# Designing a minibinder for a RimJ/RimL acetyltransferase

The target is a RimJ/RimL family protein N-acetyltransferase from Amycolatopsis.

Target sequence: MDFPVGYDASADGLLLRRYRVADVPSLVANGRDAETRAFMAGPPAEPTTKGMLEWVREAGSRPSPDPDRLSYAVADPATDELLAGVVIHVTRRRDVAELVFWVCEDVRDRGVGTRVARASSELCFSRGIHRVELVIRPDDVRSRHLAKAVGFQCEAHLREVLPGSGFSFGSNAGRQDGELWARLRTDA

Starting binder sequence: GITIDEIDYVLLNGIDTGEYIVKVDSEEDFEFASKYLVKSGFTYTYEYDPETKIISIPPEIKD

Predicted structure:
Amino acid sequence: MDFPVGYDASADGLLLRRYRVADVPSLVANGRDAETRAFMAGPPAEPTTKGMLEWVREAGSRPSPDPDRLSYAVADPATDELLAGVVIHVTRRRDVAELVFWVCEDVRDRGVGTRVARASSELCFSRGIHRVELVIRPDDVRSRHLAKAVGFQCEAHLREVLPGSGFSFGSNAGRQDGELWARLRTDA
Amino acid sequence: GITIDEIDYVLLNGIDTGEYIVKVDSEEDFEFASKYLVKSGFTYTYEYDPETKIISIPPEIKD
Repeated sequence: MDFPVGYDASADGLLLRRYRVADVPSLVANGRDAETRAFMAGPPAEPTTKGMLEWVREAGSRPSPDPDRLSYAVADPATDELLAGVVIHVTRRRDVAELVFWVCEDVRDRGVGTRVARASSELCFSRGIHRVELVIRPDDVRSRHLAKAVGFQCEAHLREVLPGSGFSFGSNAGRQDGELWARLRTDA
Repeated sequence: GITIDEIDYVLLNGIDTGEYIVKVDSEEDFEFASKYLVKSGFTYTYEYDPETKIISIPPEIKD
């Protein structure tokens, strides 16, 4: 089961593709937010041009060295502008995938996240994945609504499943709980 | 003409060496490559070799 280098998700108004060097200024700008940077796959990268070039080389310009971690830039199909990023973590023995994604600051609240989750789920199903998962903080109302809108169901509360962020108000960077949300290929 | 994949290959390999030069053999490719470099967060100079008709574009990182 191989994931494609690119995926035409024009039904959702999206193009999933390899990262390109032209994405670097947007990656730098969005990578200044530590929460966003935590959702980017691979080793931590400084939010500088050089740091994000190194990140793109790992994530973007050739097939992933880890066949169970697929990293896609999510772009506007008409303009090729970067809108989001998604990583698909595959557990091949169980035909399960977890999605981890972030949305560029300047296009938040435009339904991009809902469309990324939907398009990524459909890609996973097309590649033989049976079950797609999201792990969402219990206080993240927007992501919970997004999950419902796409057709995910909340199945569990998971203790300390998420790593702490690198920076937050209140000085505590400890691990956080998450809710397990899932969507099955056989769901309507 | 020169493609985004070819430009990216040069730029990404240049991370290790600190030296990277995009080479093109037409004004059309020069215009395309230079616009792509600026969009990507680089500045550049260029040098034209009249014997080979090659334009060499050594991008520089601003950071």

All structures and binding effects here are predicted by computation, not measured in a laboratory.

## The binder's helices and their surroundings

Problem: The binder's Leu12 lies against target Val21, Leu53, Val56 and Arg57, while its Tyr36 hydrogen-bonds to the backbone of target Val21 and Ala22. What follows from changing leucine 12 to threonine and tyrosine 36 to alanine?

Solution: Predicted binding is greatly reduced, and no reliable pose emerges. Lost hydrophobic contact, lost hydrogen bonds or both may be responsible.

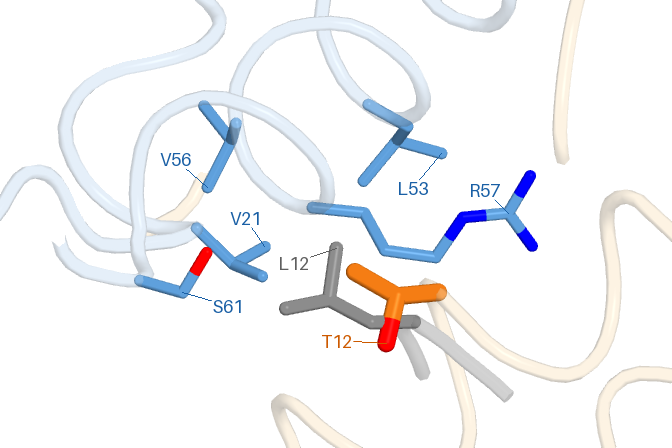
Leucine 12 to threonine near target Val21, Leu53, Val56 and Arg57, with the old side chain gray, the new orange and the target blue. These views use one predicted model apiece and draw its polar contacts as dashes; the text counts only contacts that most of the models share.

Problem: Binder Gly14, in the first helix, and Lys53, in a strand, make no lasting target contact. What about glycine 14 to serine with lysine 53 to glycine?

Solution: The calculation favors this pair, which enters the parent sequence. Neither new residue engages the target, but binder Ile15 gains contact with target Lys50, suggesting an indirect effect.

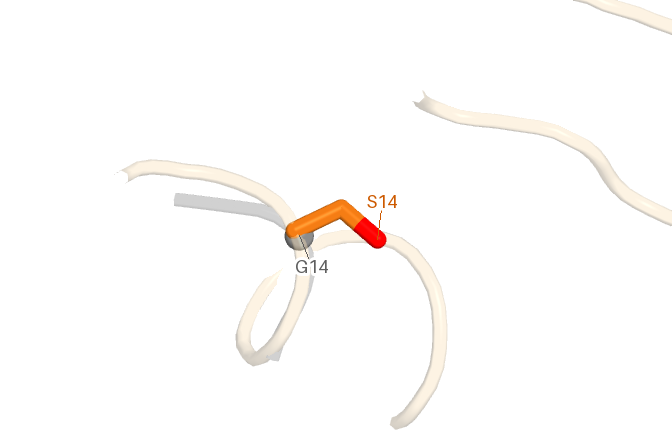
Glycine 14 to serine, with no target residue near enough to show.

Problem: Binder Ile15 rests on target Lys50, Leu53, Glu54 and Arg57, and Tyr36 bonds to target Ala22. How does isoleucine 15 to tryptophan fare with tyrosine 36 to asparagine?

Solution: The modelled interface deteriorates sharply, leaving no dependable arrangement. Tryptophan may crowd the target helix, and asparagine may fall short of Ala22.

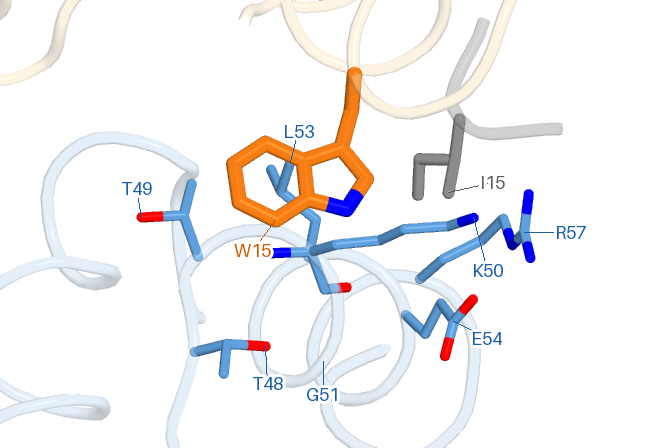
Isoleucine 15 to tryptophan, overlaid on the parent's pose, near target Lys50, Leu53, Glu54 and Arg57.

Problem: Binder Asp5 forms a salt bridge with target Arg18, and the binder's loop residue Gly41 grazes target Pro25. What do aspartate 5 to tyrosine and glycine 41 to tryptophan do?

Solution: They are strongly disfavored by the calculation, which cannot place the binder with confidence. Tyrosine removes a complementary charge, and tryptophan may strain a loop suited to glycine.

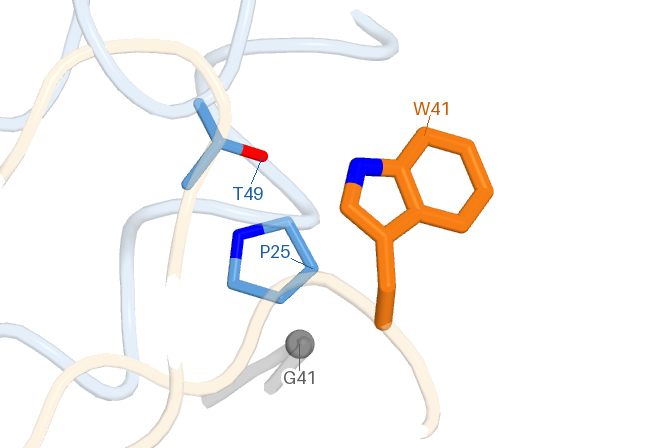
Glycine 41 to tryptophan, overlaid on the parent's pose, near target Pro25 and Thr49.

Problem: Binder Tyr20, in a loop, brushes target Leu53, and Ser40, in the second helix, sits against target Val21. Suppose we change tyrosine 20 to methionine and serine 40 to phenylalanine?

Solution: Predicted binding falls steeply. Met20 still brushes Leu53, but Phe40 meets Ala22 instead of Val21, while binder Lys39 loses Ala22 and Phe42 loses Leu53. The ring may displace its neighbors.

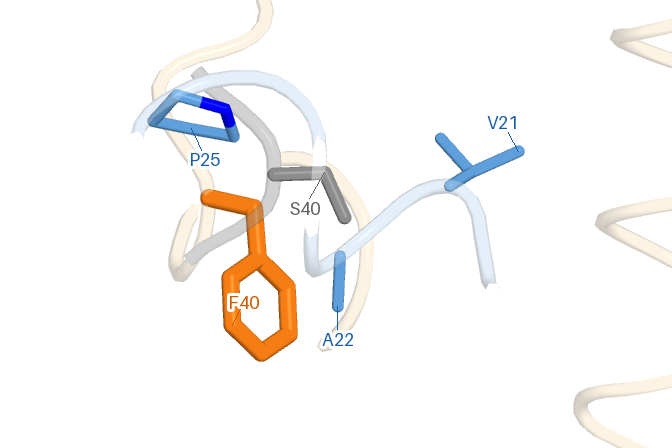
Serine 40 to phenylalanine beside target Val21, Ala22 and Pro25.

## The patch around target Val21 and Leu53

Problem: Binder Leu12 covers this patch, and Tyr36 bonds to the adjacent target Ala22. How do leucine 12 to alanine and tyrosine 36 to methionine compare with the parent?

Solution: The pair is heavily disfavored and yields no trustworthy pose. Alanine probably leaves a cavity, and methionine lacks tyrosine's hydroxyl.

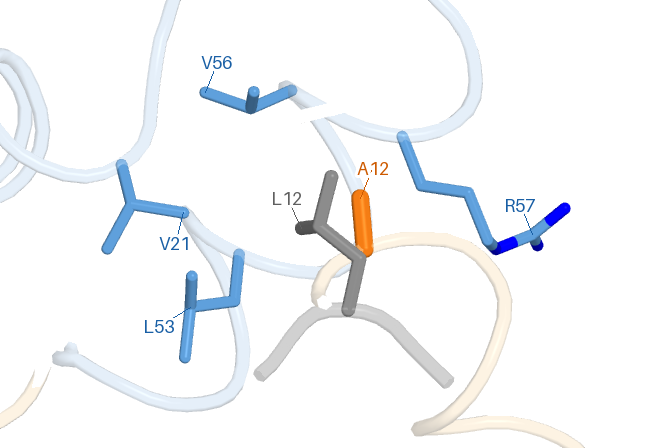
Leucine 12 to alanine facing target Val21, Leu53, Val56 and Arg57.

Problem: Beside Leu12 on the patch, binder Asp16 pairs with target Arg57 but lies near the like-charged Glu54. What results from leucine 12 to valine with aspartate 16 to alanine?

Solution: Predicted binding is much reduced, with the binder's position uncertain. Valine's shorter reach and the missing salt bridge plausibly outweigh any relief from repulsion.

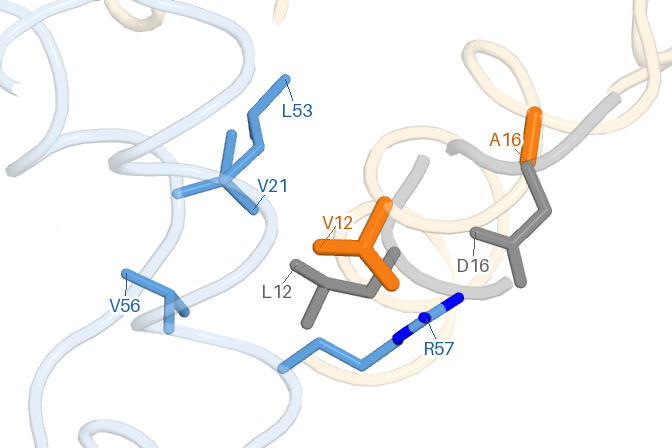
Leucine 12 to valine and aspartate 16 to alanine near target Val21, Leu53, Val56 and Arg57.

Problem: Binder Ser40 touches target Val21, and Phe42, on a strand, leans on target Leu53. What happens with serine 40 to isoleucine and phenylalanine 42 to asparagine?

Solution: The calculation strongly disfavors this step and settles on no convincing complex. Branched isoleucine may fit poorly, and polar asparagine seems a weak partner for leucine.

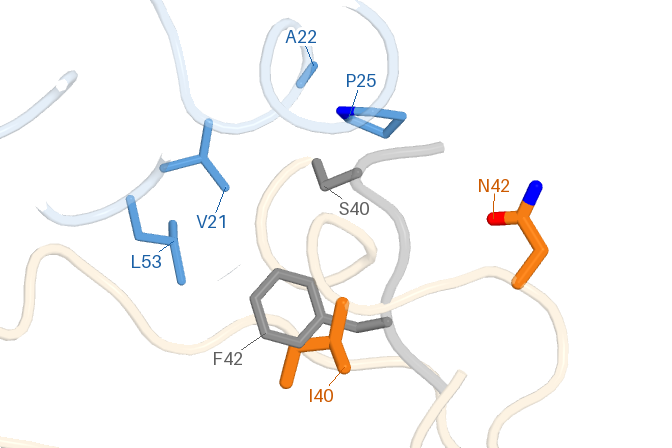
Serine 40 to isoleucine and phenylalanine 42 to asparagine, overlaid on the parent's pose, near target Val21, Ala22, Pro25 and Leu53.

Problem: Binder Phe42 contacts target Leu53, while the terminal Asp63 touches target Thr48 and hydrogen-bonds to Thr49. Where do phenylalanine 42 to tryptophan and aspartate 63 to proline lead?

Solution: The modelled interface deteriorates badly. Trp42 reaches both Val21 and Leu53, but Pro63 only skims Thr49. The lost hydrogen bonds may cost more than the larger ring adds, or that ring may itself fit awkwardly.

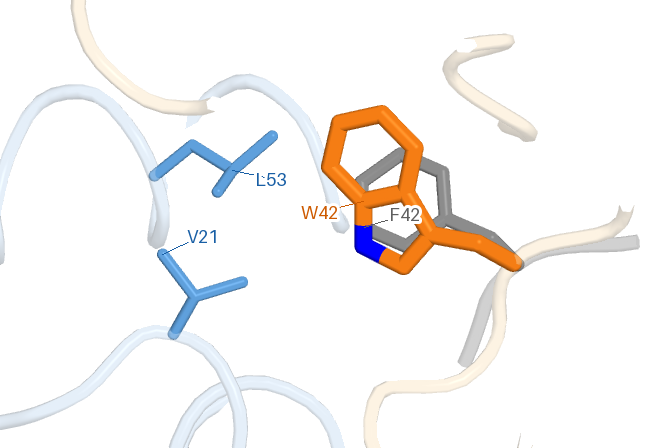
Phenylalanine 42 to tryptophan beside target Val21 and Leu53.

## The first helix and the contact with target Ala22

Problem: Binder Ile15 spans the target helix from Lys50 to Arg57, and Tyr36 bonds to target Ala22. What is the effect of isoleucine 15 to leucine with tyrosine 36 to arginine?

Solution: Predicted binding drops markedly, and no credible pose is found. Leucine keeps isoleucine's size, so different branching could matter, but arginine replacing an aromatic ring could explain the result alone.

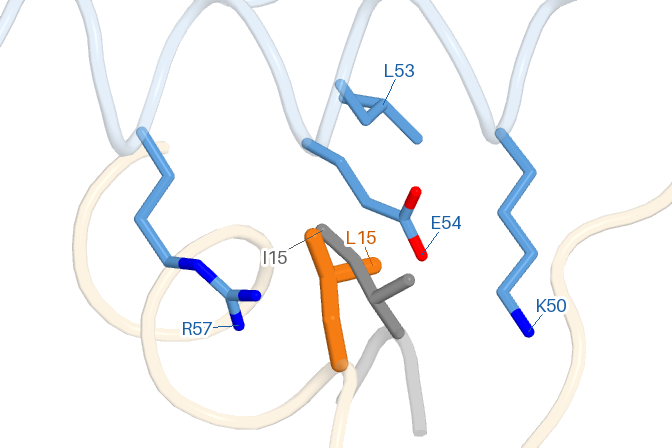
Isoleucine 15 to leucine against target Lys50, Leu53, Glu54 and Arg57.

Problem: Binder Leu11 rests on target Val21, and Tyr36 both touches and bonds to Ala22. How does the complex respond to leucine 11 to phenylalanine and tyrosine 36 to tryptophan?

Solution: This step is strongly disfavored. Both rings keep their partners, but the hydrogen bond disappears. Binder Asp5 and Asp8 gain salt bridges to target Arg20, while Leu12 and Phe42 lose Leu53 and Lys39 loses Ala22. The added bulk probably shifts the binder.

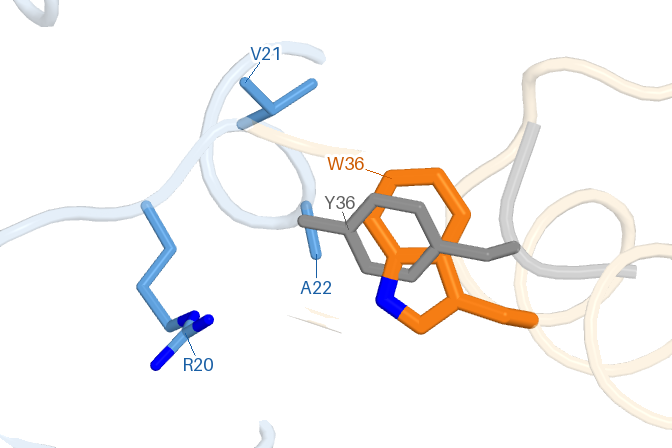
Tyrosine 36 to tryptophan near target Arg20, Val21 and Ala22.

Problem: Binder Asp8 and Tyr36 hydrogen-bond to the backbone of target Val21 and Ala22, respectively. What do you expect from aspartate 8 to glutamine and tyrosine 36 to phenylalanine?

Solution: The modelled interface deteriorates severely, with no well-defined placement. Phenylalanine lacks the hydroxyl, and glutamine is longer and uncharged, so both backbone bonds may be compromised.

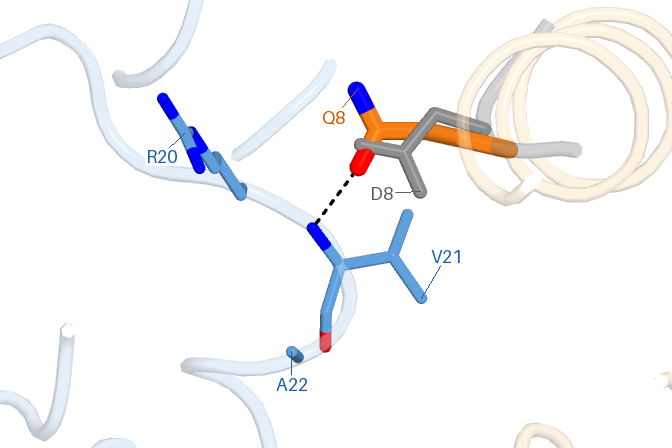
Aspartate 8 to glutamine near target Arg20, Val21 and Ala22.

Problem: With binder Leu12 nestled among target Val21, Leu53, Val56 and Arg57, and Tyr36 on Ala22, what comes of leucine 12 to tryptophan and tyrosine 36 to valine?

Solution: Predicted binding is far weaker, and the pose is unresolved. Tryptophan may overfill the space, while valine's side chain cannot hydrogen-bond.

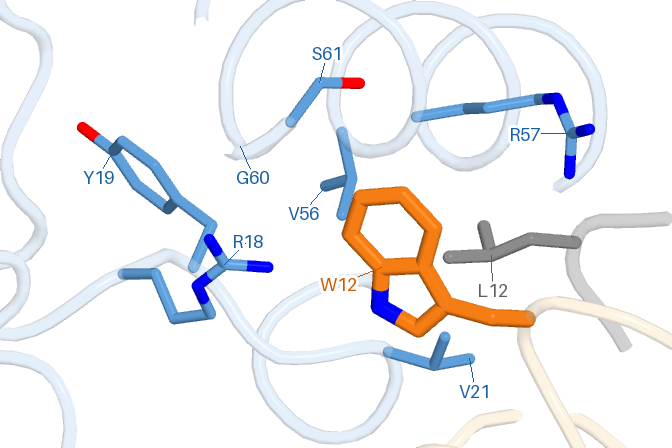
Leucine 12 to tryptophan among target residues including Val21, Val56 and Arg57.

## The periphery and the Ser40 region

Problem: Binder Glu51, in a loop, and Pro58, in a strand, have no persistent target partners. How do glutamate 51 to lysine and proline 58 to histidine fare?

Solution: The modelled interface improves, and both replacements join the parent sequence. Neither holds a target contact, although binder Ile4 regains its starting contact with target Arg20. The contacts do not clearly explain the gain.

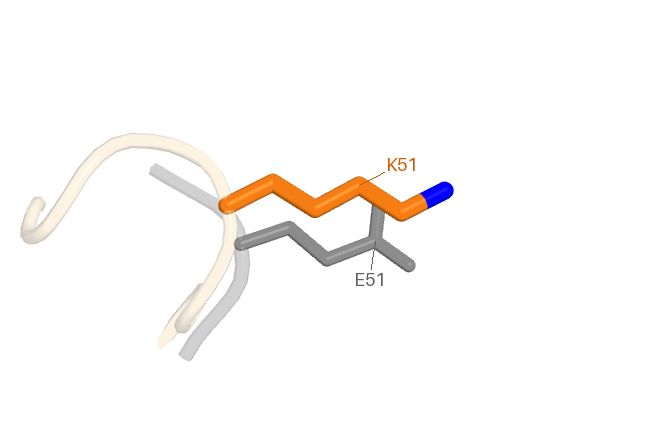
Glutamate 51 to lysine, with no target residue within drawing distance.

Problem: Binder Ile15 lies along the target's Lys50 to Arg57 stretch, while Ser40 touches target Val21 and now bonds to Ala22's backbone. What about isoleucine 15 to alanine with serine 40 to valine?

Solution: The calculation heavily disfavors them. Ala15 keeps only Leu53, and Val40 touches Val21 and Ala22 without hydrogen bonding. Binder Asp63 gains contacts with target Thr48 and Thr49, but Ile4, Asp8 and Leu11 lose interactions, suggesting a loosened first helix.

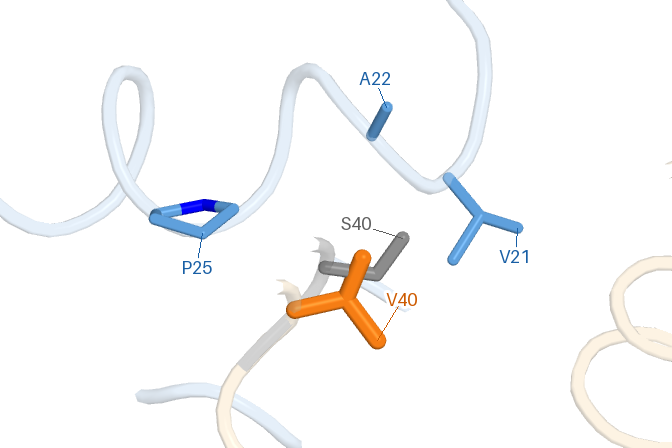
Serine 40 to valine beside target Val21, Ala22 and Pro25.

Problem: Binder Leu12 fills the hydrophobic patch, and Ser40 bonds to target Ala22. What follows from leucine 12 to glutamate and serine 40 to leucine?

Solution: Predicted binding is sharply reduced. Glu12 retains Val21 and Arg57, with a backbone hydrogen bond to the latter, but loses Leu53 and Val56. Leu40 meets Val21 and Pro25, giving up the Ala22 bond. Other contacts shift as in the previous step. A charge probably suits this oily patch poorly.

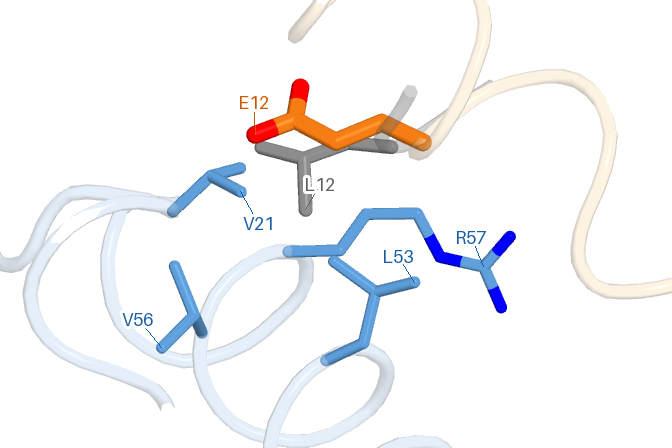
Leucine 12 to glutamate facing target Val21, Leu53, Val56 and Arg57.

Problem: Binder Ser40 contacts target Val21 and Ala22, and Phe42 contacts Leu53. How does serine 40 to tryptophan with phenylalanine 42 to leucine turn out?

Solution: The modelled interface deteriorates greatly. Trp40 spreads over Val21, Ala22, Val24, Pro25 and Leu53, but without the hydrogen bond. Binder Leu42, Lys39 and Ile61 lose their target contacts, so one residue's broad reach may come at the expense of others.

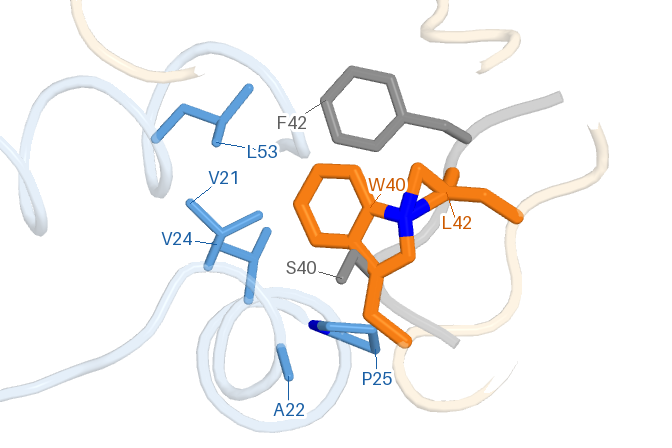
Serine 40 to tryptophan and phenylalanine 42 to leucine near target Val21, Ala22, Val24, Pro25 and Leu53.

## What the target asks of a binder

The best design has a confidently predicted interface and carries glycine 14 to serine, glutamate 51 to lysine, lysine 53 to glycine and proline 58 to histidine.

Final binder sequence: GITIDEIDYVLLNSIDTGEYIVKVDSEEDFEFASKYLVKSGFTYTYEYDPKTGIISIHPEIKD

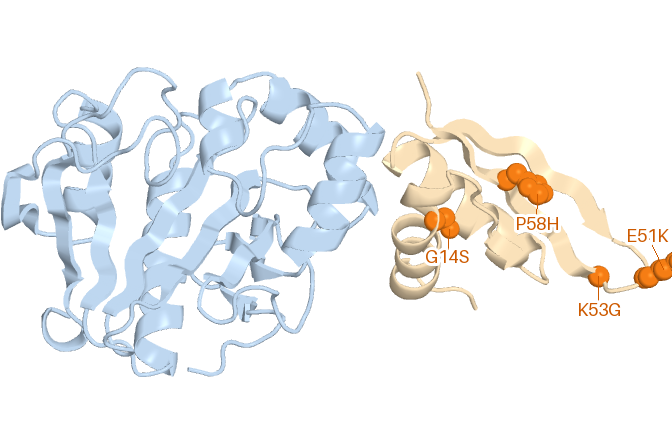
The final complex, with the target pale blue, the binder pale orange and the replaced side chains as orange spheres.

Every step pairs replacements, so individual contributions remain inferences. The predictions favor medium-sized hydrophobic side chains at binder Leu11, Leu12 and Ile15, together covering target Val21, Leu53 and Val56, with aromatic Phe42 against Leu53. They favor binder Asp8, Tyr36 and a small Ser40 hydrogen-bonding to the backbone of target Val21 and Ala22. At the edges, acidic binder Asp5 and Asp16 pair with target Arg20 and Arg57, while Ile61 rests on Thr49 and Lys50.

The computed gains come from positions outside the interface. Within it, the predictions favor keeping these side chains and avoiding extra bulk at position 40, smaller or charged residues on the hydrophobic patch, and loss of the backbone hydrogen bonds.